# An antibody Fv against a bacterial receiver domain

A lone tyrosine sits among the aspartates and glutamates of the site studied here, a patch of loops and helices on the cyclic-phosphate processing Receiver domain-containing protein from Erysipelotrichales.

Target sequence: MKKIFVDDKRTFSAAKKYGYNCVRTYQQCITLLSVFKDIDAINLDYDLGGEETGLDILIYMKQNNIKVREIYIHSTHLEGVKEMEKFIKYNFKDVDYLYCPYSE

Starting antibody Fv: VH: EVQLVESGGGLVQPGGSLRLSCAASGFTISDYSMHWVRQAPGKGLEWVGALYVGGTTYYNSNLKSRFTISRDTSKNTVYLQMNSLRAEDTAVYYCARNRTPLARGSFGYWGQGTLVTVSS VL: DIQMTQSPSSLSASVGDRVTITCRASESVSSSLSWYQQKPGKAPKLLIYNAKNLQSGVPSRFSGSGSGTDFTLTISSLQPEDFATYYCKQNYSFRNTFGQGTKVEIK

Every structure and binding outcome below comes from computational prediction, and none is measured. Numbering is sequential along each chain and follows no antibody scheme. Binder residues are marked heavy or light, and all others belong to the target.

At the start, CDR-H3 lies against the loop running from Y46 to T53, pairing heavy R99 with E51 and heavy R104 with D47. CDR-H2 and CDR-L3 meet the helix carrying E79 and E83. Each candidate is made from the working design, the best so far, and compared with it.

## Around Y46 and the E83 helix

The first candidate combines heavy L102H and light F94Y. The leucine rests against E51, E52 and D56, while the phenylalanine contacts Y46, L55, E79 and E83. Scoring the pair suggests better binding, and it becomes the working design.

Heavy H102 hydrogen-bonds to E52, and light Y94 to Y46. Elsewhere, light S30 gains a hydrogen bond to D47 and light R95 a salt bridge to E79. Rings with polar groups plausibly suit this polar surface, though neither replacement can be credited alone.

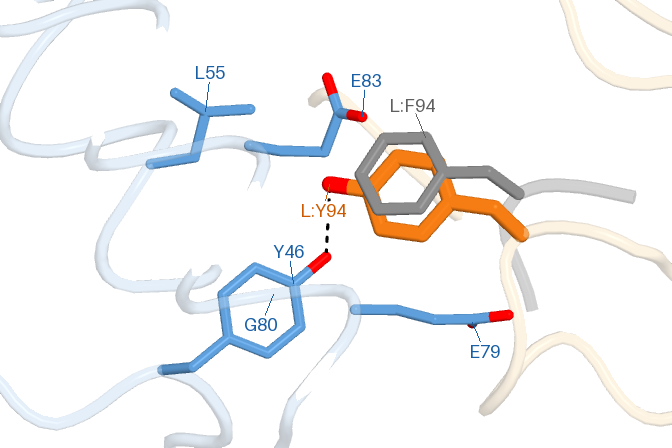
Light F94Y beside target Y46, E79 and E83, with the old side chain gray, the new one orange and target residues blue. Here and below, any dashes link polar atoms that lie close in one sampled model; only those that persist from model to model count as bonds in the text.

Next come heavy T56H and light Y92I. The threonine hydrogen-bonds to E83, and the tyrosine lies against H77, with a backbone hydrogen bond there too. Once these replacements are made, the binder is predicted to hold the target far more loosely, so they are dropped. The complex cannot be modelled reliably, leaving the cause open.

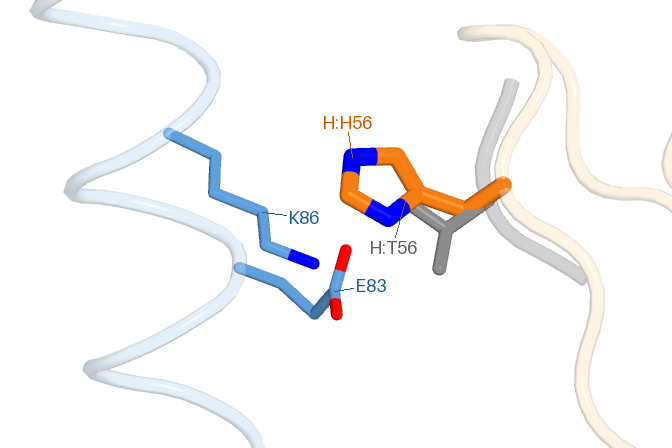
Heavy T56H laid onto the earlier design's pose, near target E83 and K86.

Heavy G54L and heavy T56S change a glycine with no lasting contact and the same threonine at E83. Think of this pair as a predicted upgrade to binding, and one that is carried forward. Heavy L54 settles against L55, I59 and F87, while heavy S56 hydrogen-bonds to both E83 and K86. The leucine probably buries a hydrophobic patch, and the serine preserves a useful hydroxyl with less bulk.

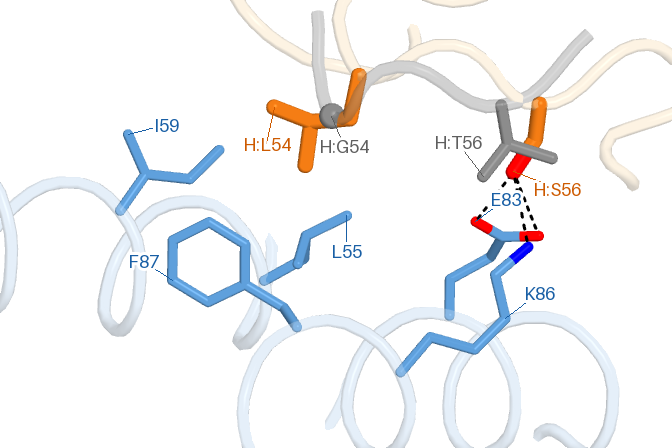
Heavy G54L and T56S with target L55, I59, E83, K86 and F87.

## The acidic loop and E79

Light S32R and light Y49R replace residues that only graze D47 and E51, respectively. Scoring them suggests much poorer binding, and the working design stands. Light R32 forms a salt bridge with D47 and a hydrogen bond to the G50 backbone, but light R49 hardly engages E51. Meanwhile light S30 and light Y92 lose D47, and heavy S106 loses its backbone bond to E51. The new charge pair apparently comes at the expense of an existing network.

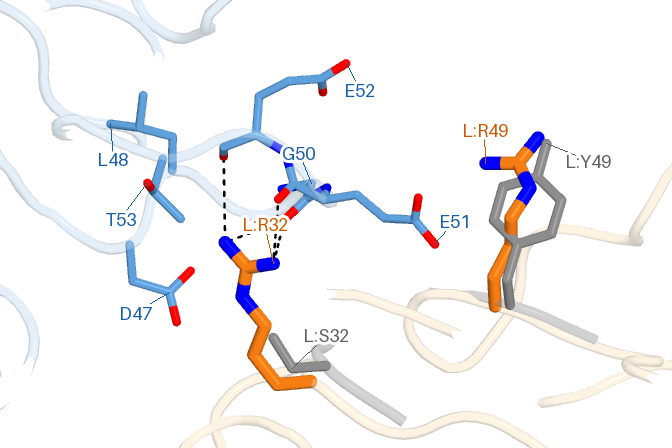
Light S32R and Y49R with target D47, G50 and E51.

Heavy R99K alters the salt-bridge partner of E51, and light Y94R replaces the ring that bonds to Y46 and lies against E79 and E83. With both in place, the binder is expected to bind far more loosely, and neither is kept. No dependable structure emerges, but added positive charge seems insufficient even on an acidic surface.

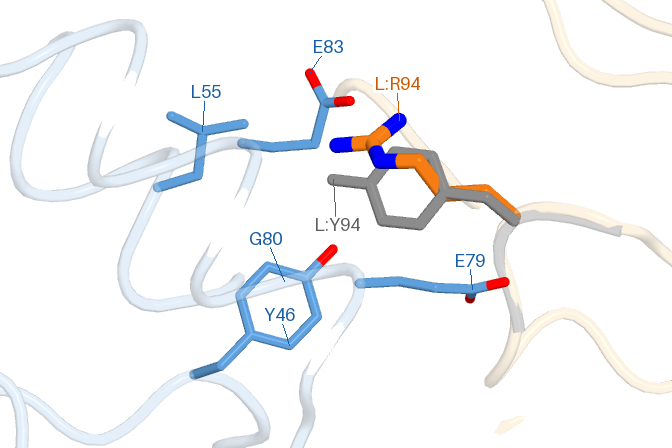
Light Y94R laid onto the earlier design's pose, near target Y46, E79 and E83.

Another candidate joins light S31G, Y49N and S93R. The first two positions skim G49 and E51, and light S93 hydrogen-bonds to E79. Think of the set as a large downgrade in predicted binding; it is discarded. Light N49 gains a hydrogen bond to E51, light G31 makes no steady contact, and light R93 rests on E79 without forming a salt bridge. A short hydroxyl side chain may fit that glutamate better than a long cation.

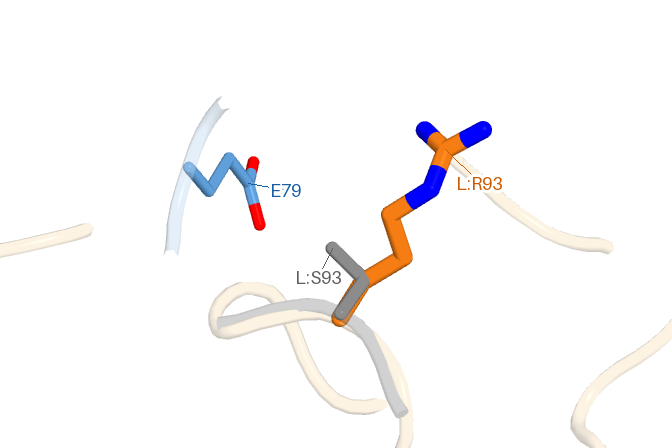
Light S93R beside target E79.

Heavy S106K and light S93H exchange serines that hydrogen-bond to E51 and E79, respectively. Scoring this candidate suggests far weaker binding, so both serines stay. Its placement on the target is uncertain, and crowding by the larger side chains is only a guess.

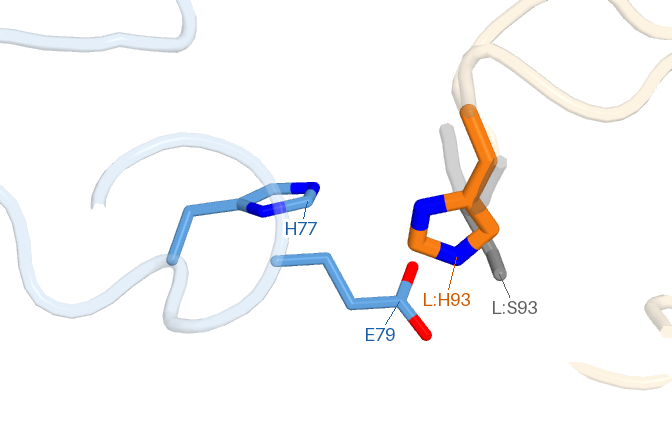
Light S93H near target H77 and E79.

Light N50Y changes an asparagine that bonds to the G49 backbone and touches G50, while light Y94V changes the partner of Y46. Once both are introduced, the modelled binding is much looser, and the candidate is set aside. There is no trustworthy pose to inspect, although valine cannot supply the tyrosine's side-chain hydrogen bond.

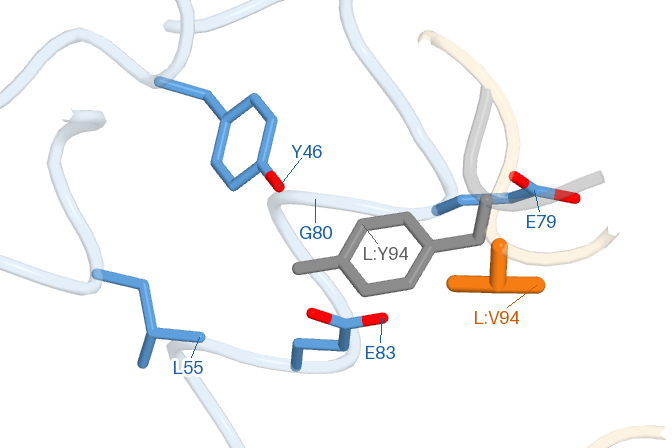
Light Y94V with target Y46, E79 and E83.

Light Y49H and light Y94M replace one tyrosine at the fringe of E51 and another against Y46, E79 and E83. Think of them as a predicted downgrade, which leaves the working design unchanged. Light H49 remains marginal. Light M94 keeps the contacts with both glutamates but loses Y46, which may outweigh a new hydrogen bond from heavy H102 to D56.

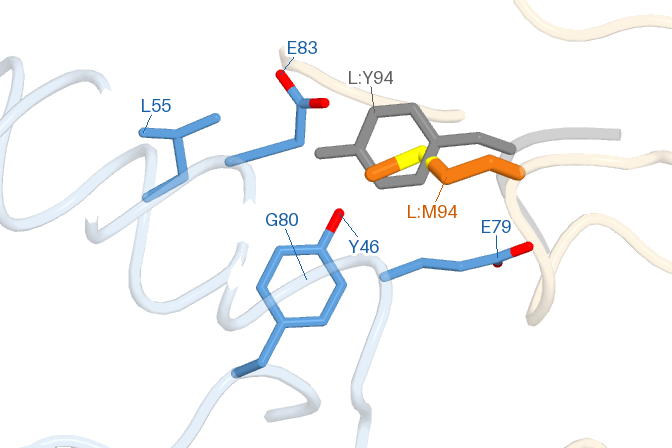
Light Y94M with target Y46, E79 and E83.

## From D47 and E51 to H77

Heavy G105Y and light S30Y replace a glycine that brushes E51 and a serine bonded to D47. Scoring the pair suggests much poorer binding, and it is not retained. The prediction gives no reliable arrangement, so it is unclear whether either ring lacks room.

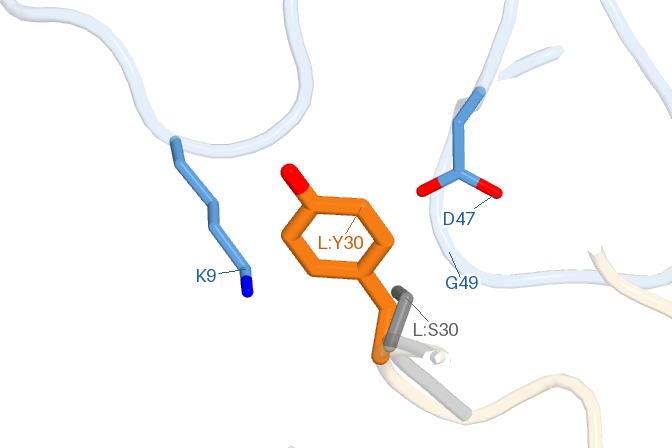
Light S30Y laid onto the earlier design's pose, near target K9, D47 and G49.

The next candidate carries heavy T100V, heavy S106T and light S93T. Heavy T100 scarcely reaches E51, whereas the serines hydrogen-bond to E51 and E79. With these replacements, the binder is predicted to bind more loosely, and they are left behind.

Neither new threonine keeps its serine's hydrogen bonding, and heavy V100 stays peripheral. Light Y49 closes on E51, but heavy L54 loses I59, and heavy H102 loses its E52 bond and D56 contact. Threonine's extra methyl may turn the hydroxyls away from their partners.

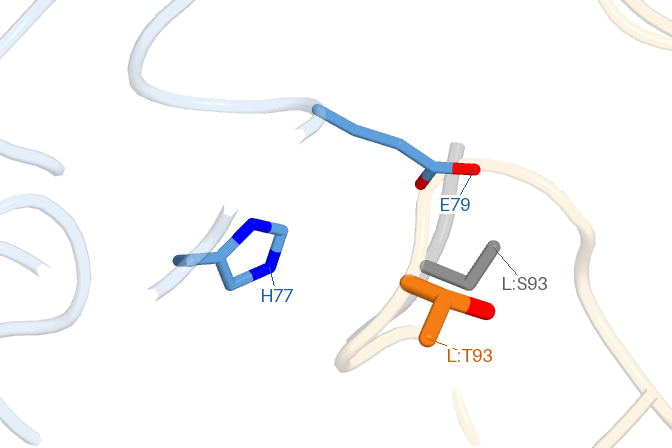
Light S93T near target H77 and E79.

Heavy T100N and light S30G revisit the threonine at the edge of E51 and the serine bonded to D47. Think of the pair as roughly neutral for predicted binding, so the working design stays. Heavy N100 bonds to E51, heavy R104 bonds to H77 and light Y49 leans on E51. Against that, the serine's bond to D47 and the backbone bond of heavy S106 to E51 disappear. Gains and losses probably cancel.

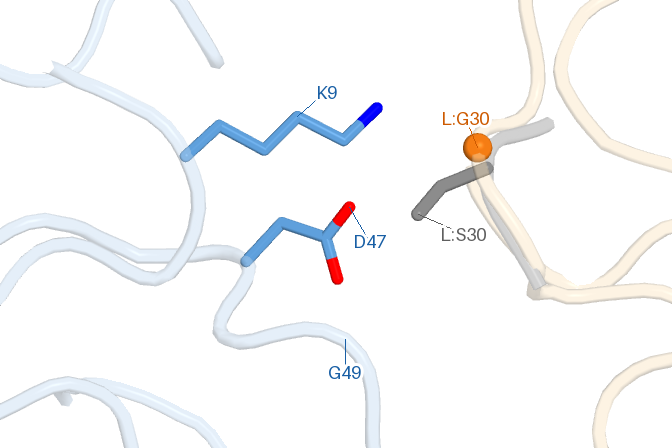
Light S30G with target K9, D47 and G49.

Light Y92T and light Y94F alter the ring lying across D47 and H77 and the ring bonded to Y46. Once they are made, the computed binding is far looser, and both tyrosines are retained. Light T92 keeps only the backbone bond to H77. Light F94 packs as before without the Y46 hydrogen bond, and light S30 lets go of D47. The missing ring, the missing hydroxyl or both may be responsible.

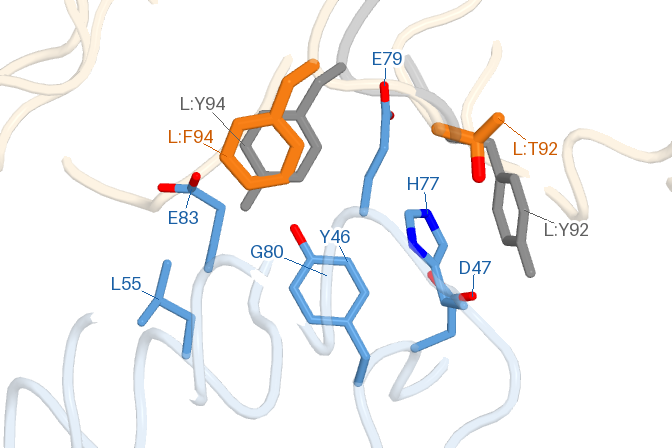
Light Y92T and Y94F with target Y46, D47, H77, E79 and E83.

## The rim and the helical face

Heavy D31S, heavy T100Q and light S31R all lie at the rim: the aspartate has no steady contact, the threonine grazes E51 and the serine grazes G49. Scoring the set suggests better binding, and it becomes the working design.

Light R31 lies along G49 and hydrogen-bonds to its backbone, while the heavy replacements gain no contacts. Heavy H102 trades its E52 bond and D56 contact for packing against E51, light Y49 also settles on E51, and heavy S106 loses its backbone bond there. Removing an acid and adding a base may suit the negative site, but the individual contributions are unresolved.

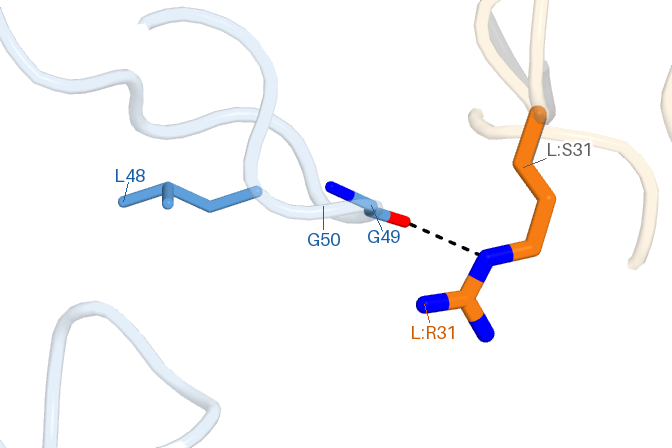
Light S31R beside target L48, G49 and G50.

Heavy Y58L, light Y94Q and light R95H change the hydrogen-bond partners of E83 and Y46 and the salt-bridge partner of E79. Think of this candidate as a steep downgrade in expected binding; it goes no further. No credible pose results, perhaps because several supports on and beside the helix change together.

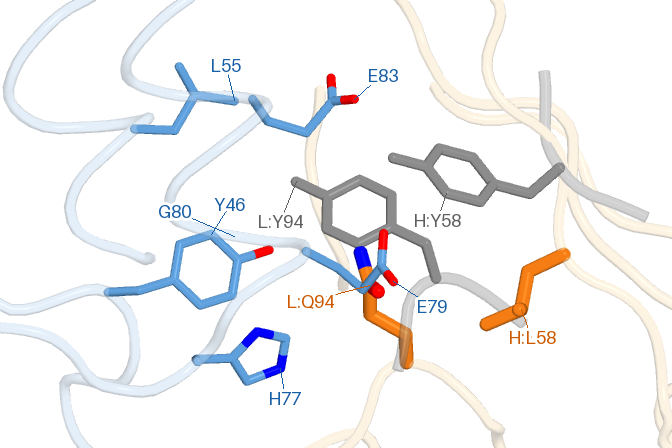
Light Y94Q and heavy Y58L with target Y46, E79 and E83.

Heavy I29F and light K52N replace residues with no persistent target contact. Scoring them suggests essentially unchanged binding, and they are not taken up. The new side chains also stay clear of the target, which probably explains the result.

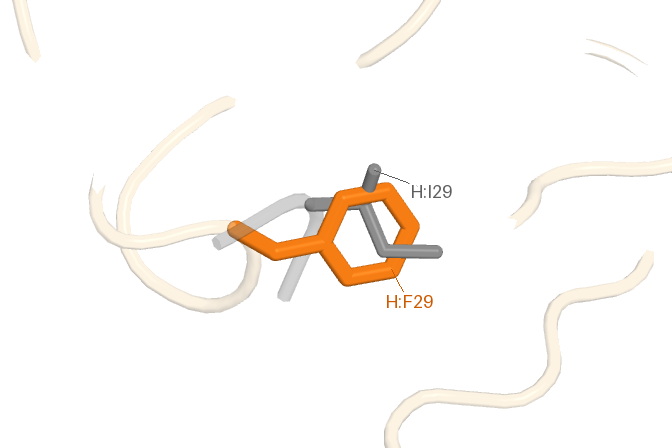
Heavy I29F, with no target residue close enough to be drawn.

## What the site asks of a binder

The best design overall carries heavy D31S, G54L, T56S, T100Q and L102H with light S31R and F94Y. It is predicted to bind far better than the start, and its interface is modelled with confidence.

Final sequence: VH: EVQLVESGGGLVQPGGSLRLSCAASGFTISSYSMHWVRQAPGKGLEWVGALYVLGSTYYNSNLKSRFTISRDTSKNTVYLQMNSLRAEDTAVYYCARNRQPHARGSFGYWGQGTLVTVSS VL: DIQMTQSPSSLSASVGDRVTITCRASESVSRSLSWYQQKPGKAPKLLIYNAKNLQSGVPSRFSGSGSGTDFTLTISSLQPEDFATYYCKQNYSYRNTFGQGTKVEIK

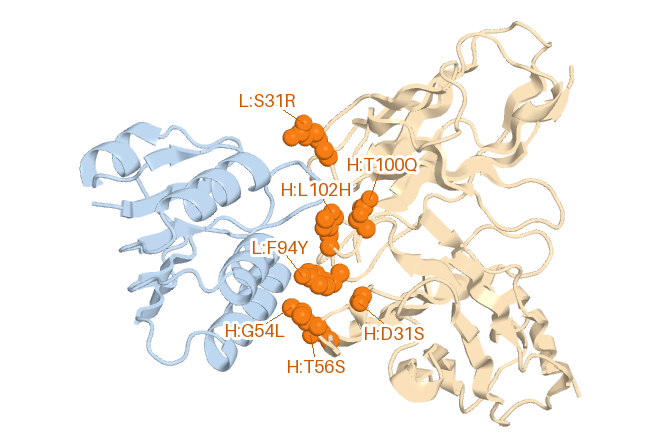
The whole final complex, with the target pale blue, the binder pale orange and side chains that differ from the start as orange spheres.

The predictions favor tyrosine at light 94, where it both packs against and hydrogen-bonds to Y46. Every candidate that replaces it fares worse, though always with other replacements alongside. Nearby, they favor light Y92 over H77, light S93 and light R95 at E79, and the hydroxyls of heavy S56 and heavy Y58 at E83. Heavy L54 supplies a hydrophobic side chain for L55, I59 and F87.

Along the acidic loop, the favored arrangement pairs heavy R99 with E51 and heavy R104 with D47. Heavy H102 lies against E51 and E52, the small heavy A103 fits beside L55 and D56, light S30 bonds to D47, and light R31 and light N50 bond to the G49 backbone.

The predictions discourage enlarging the serines at light 30, light 93 and heavy 106, stripping away the central tyrosines, or adding cations merely because an acid is near. Extra positive charge appears best placed at the rim, as at light 31, where it leaves the network around D47 intact.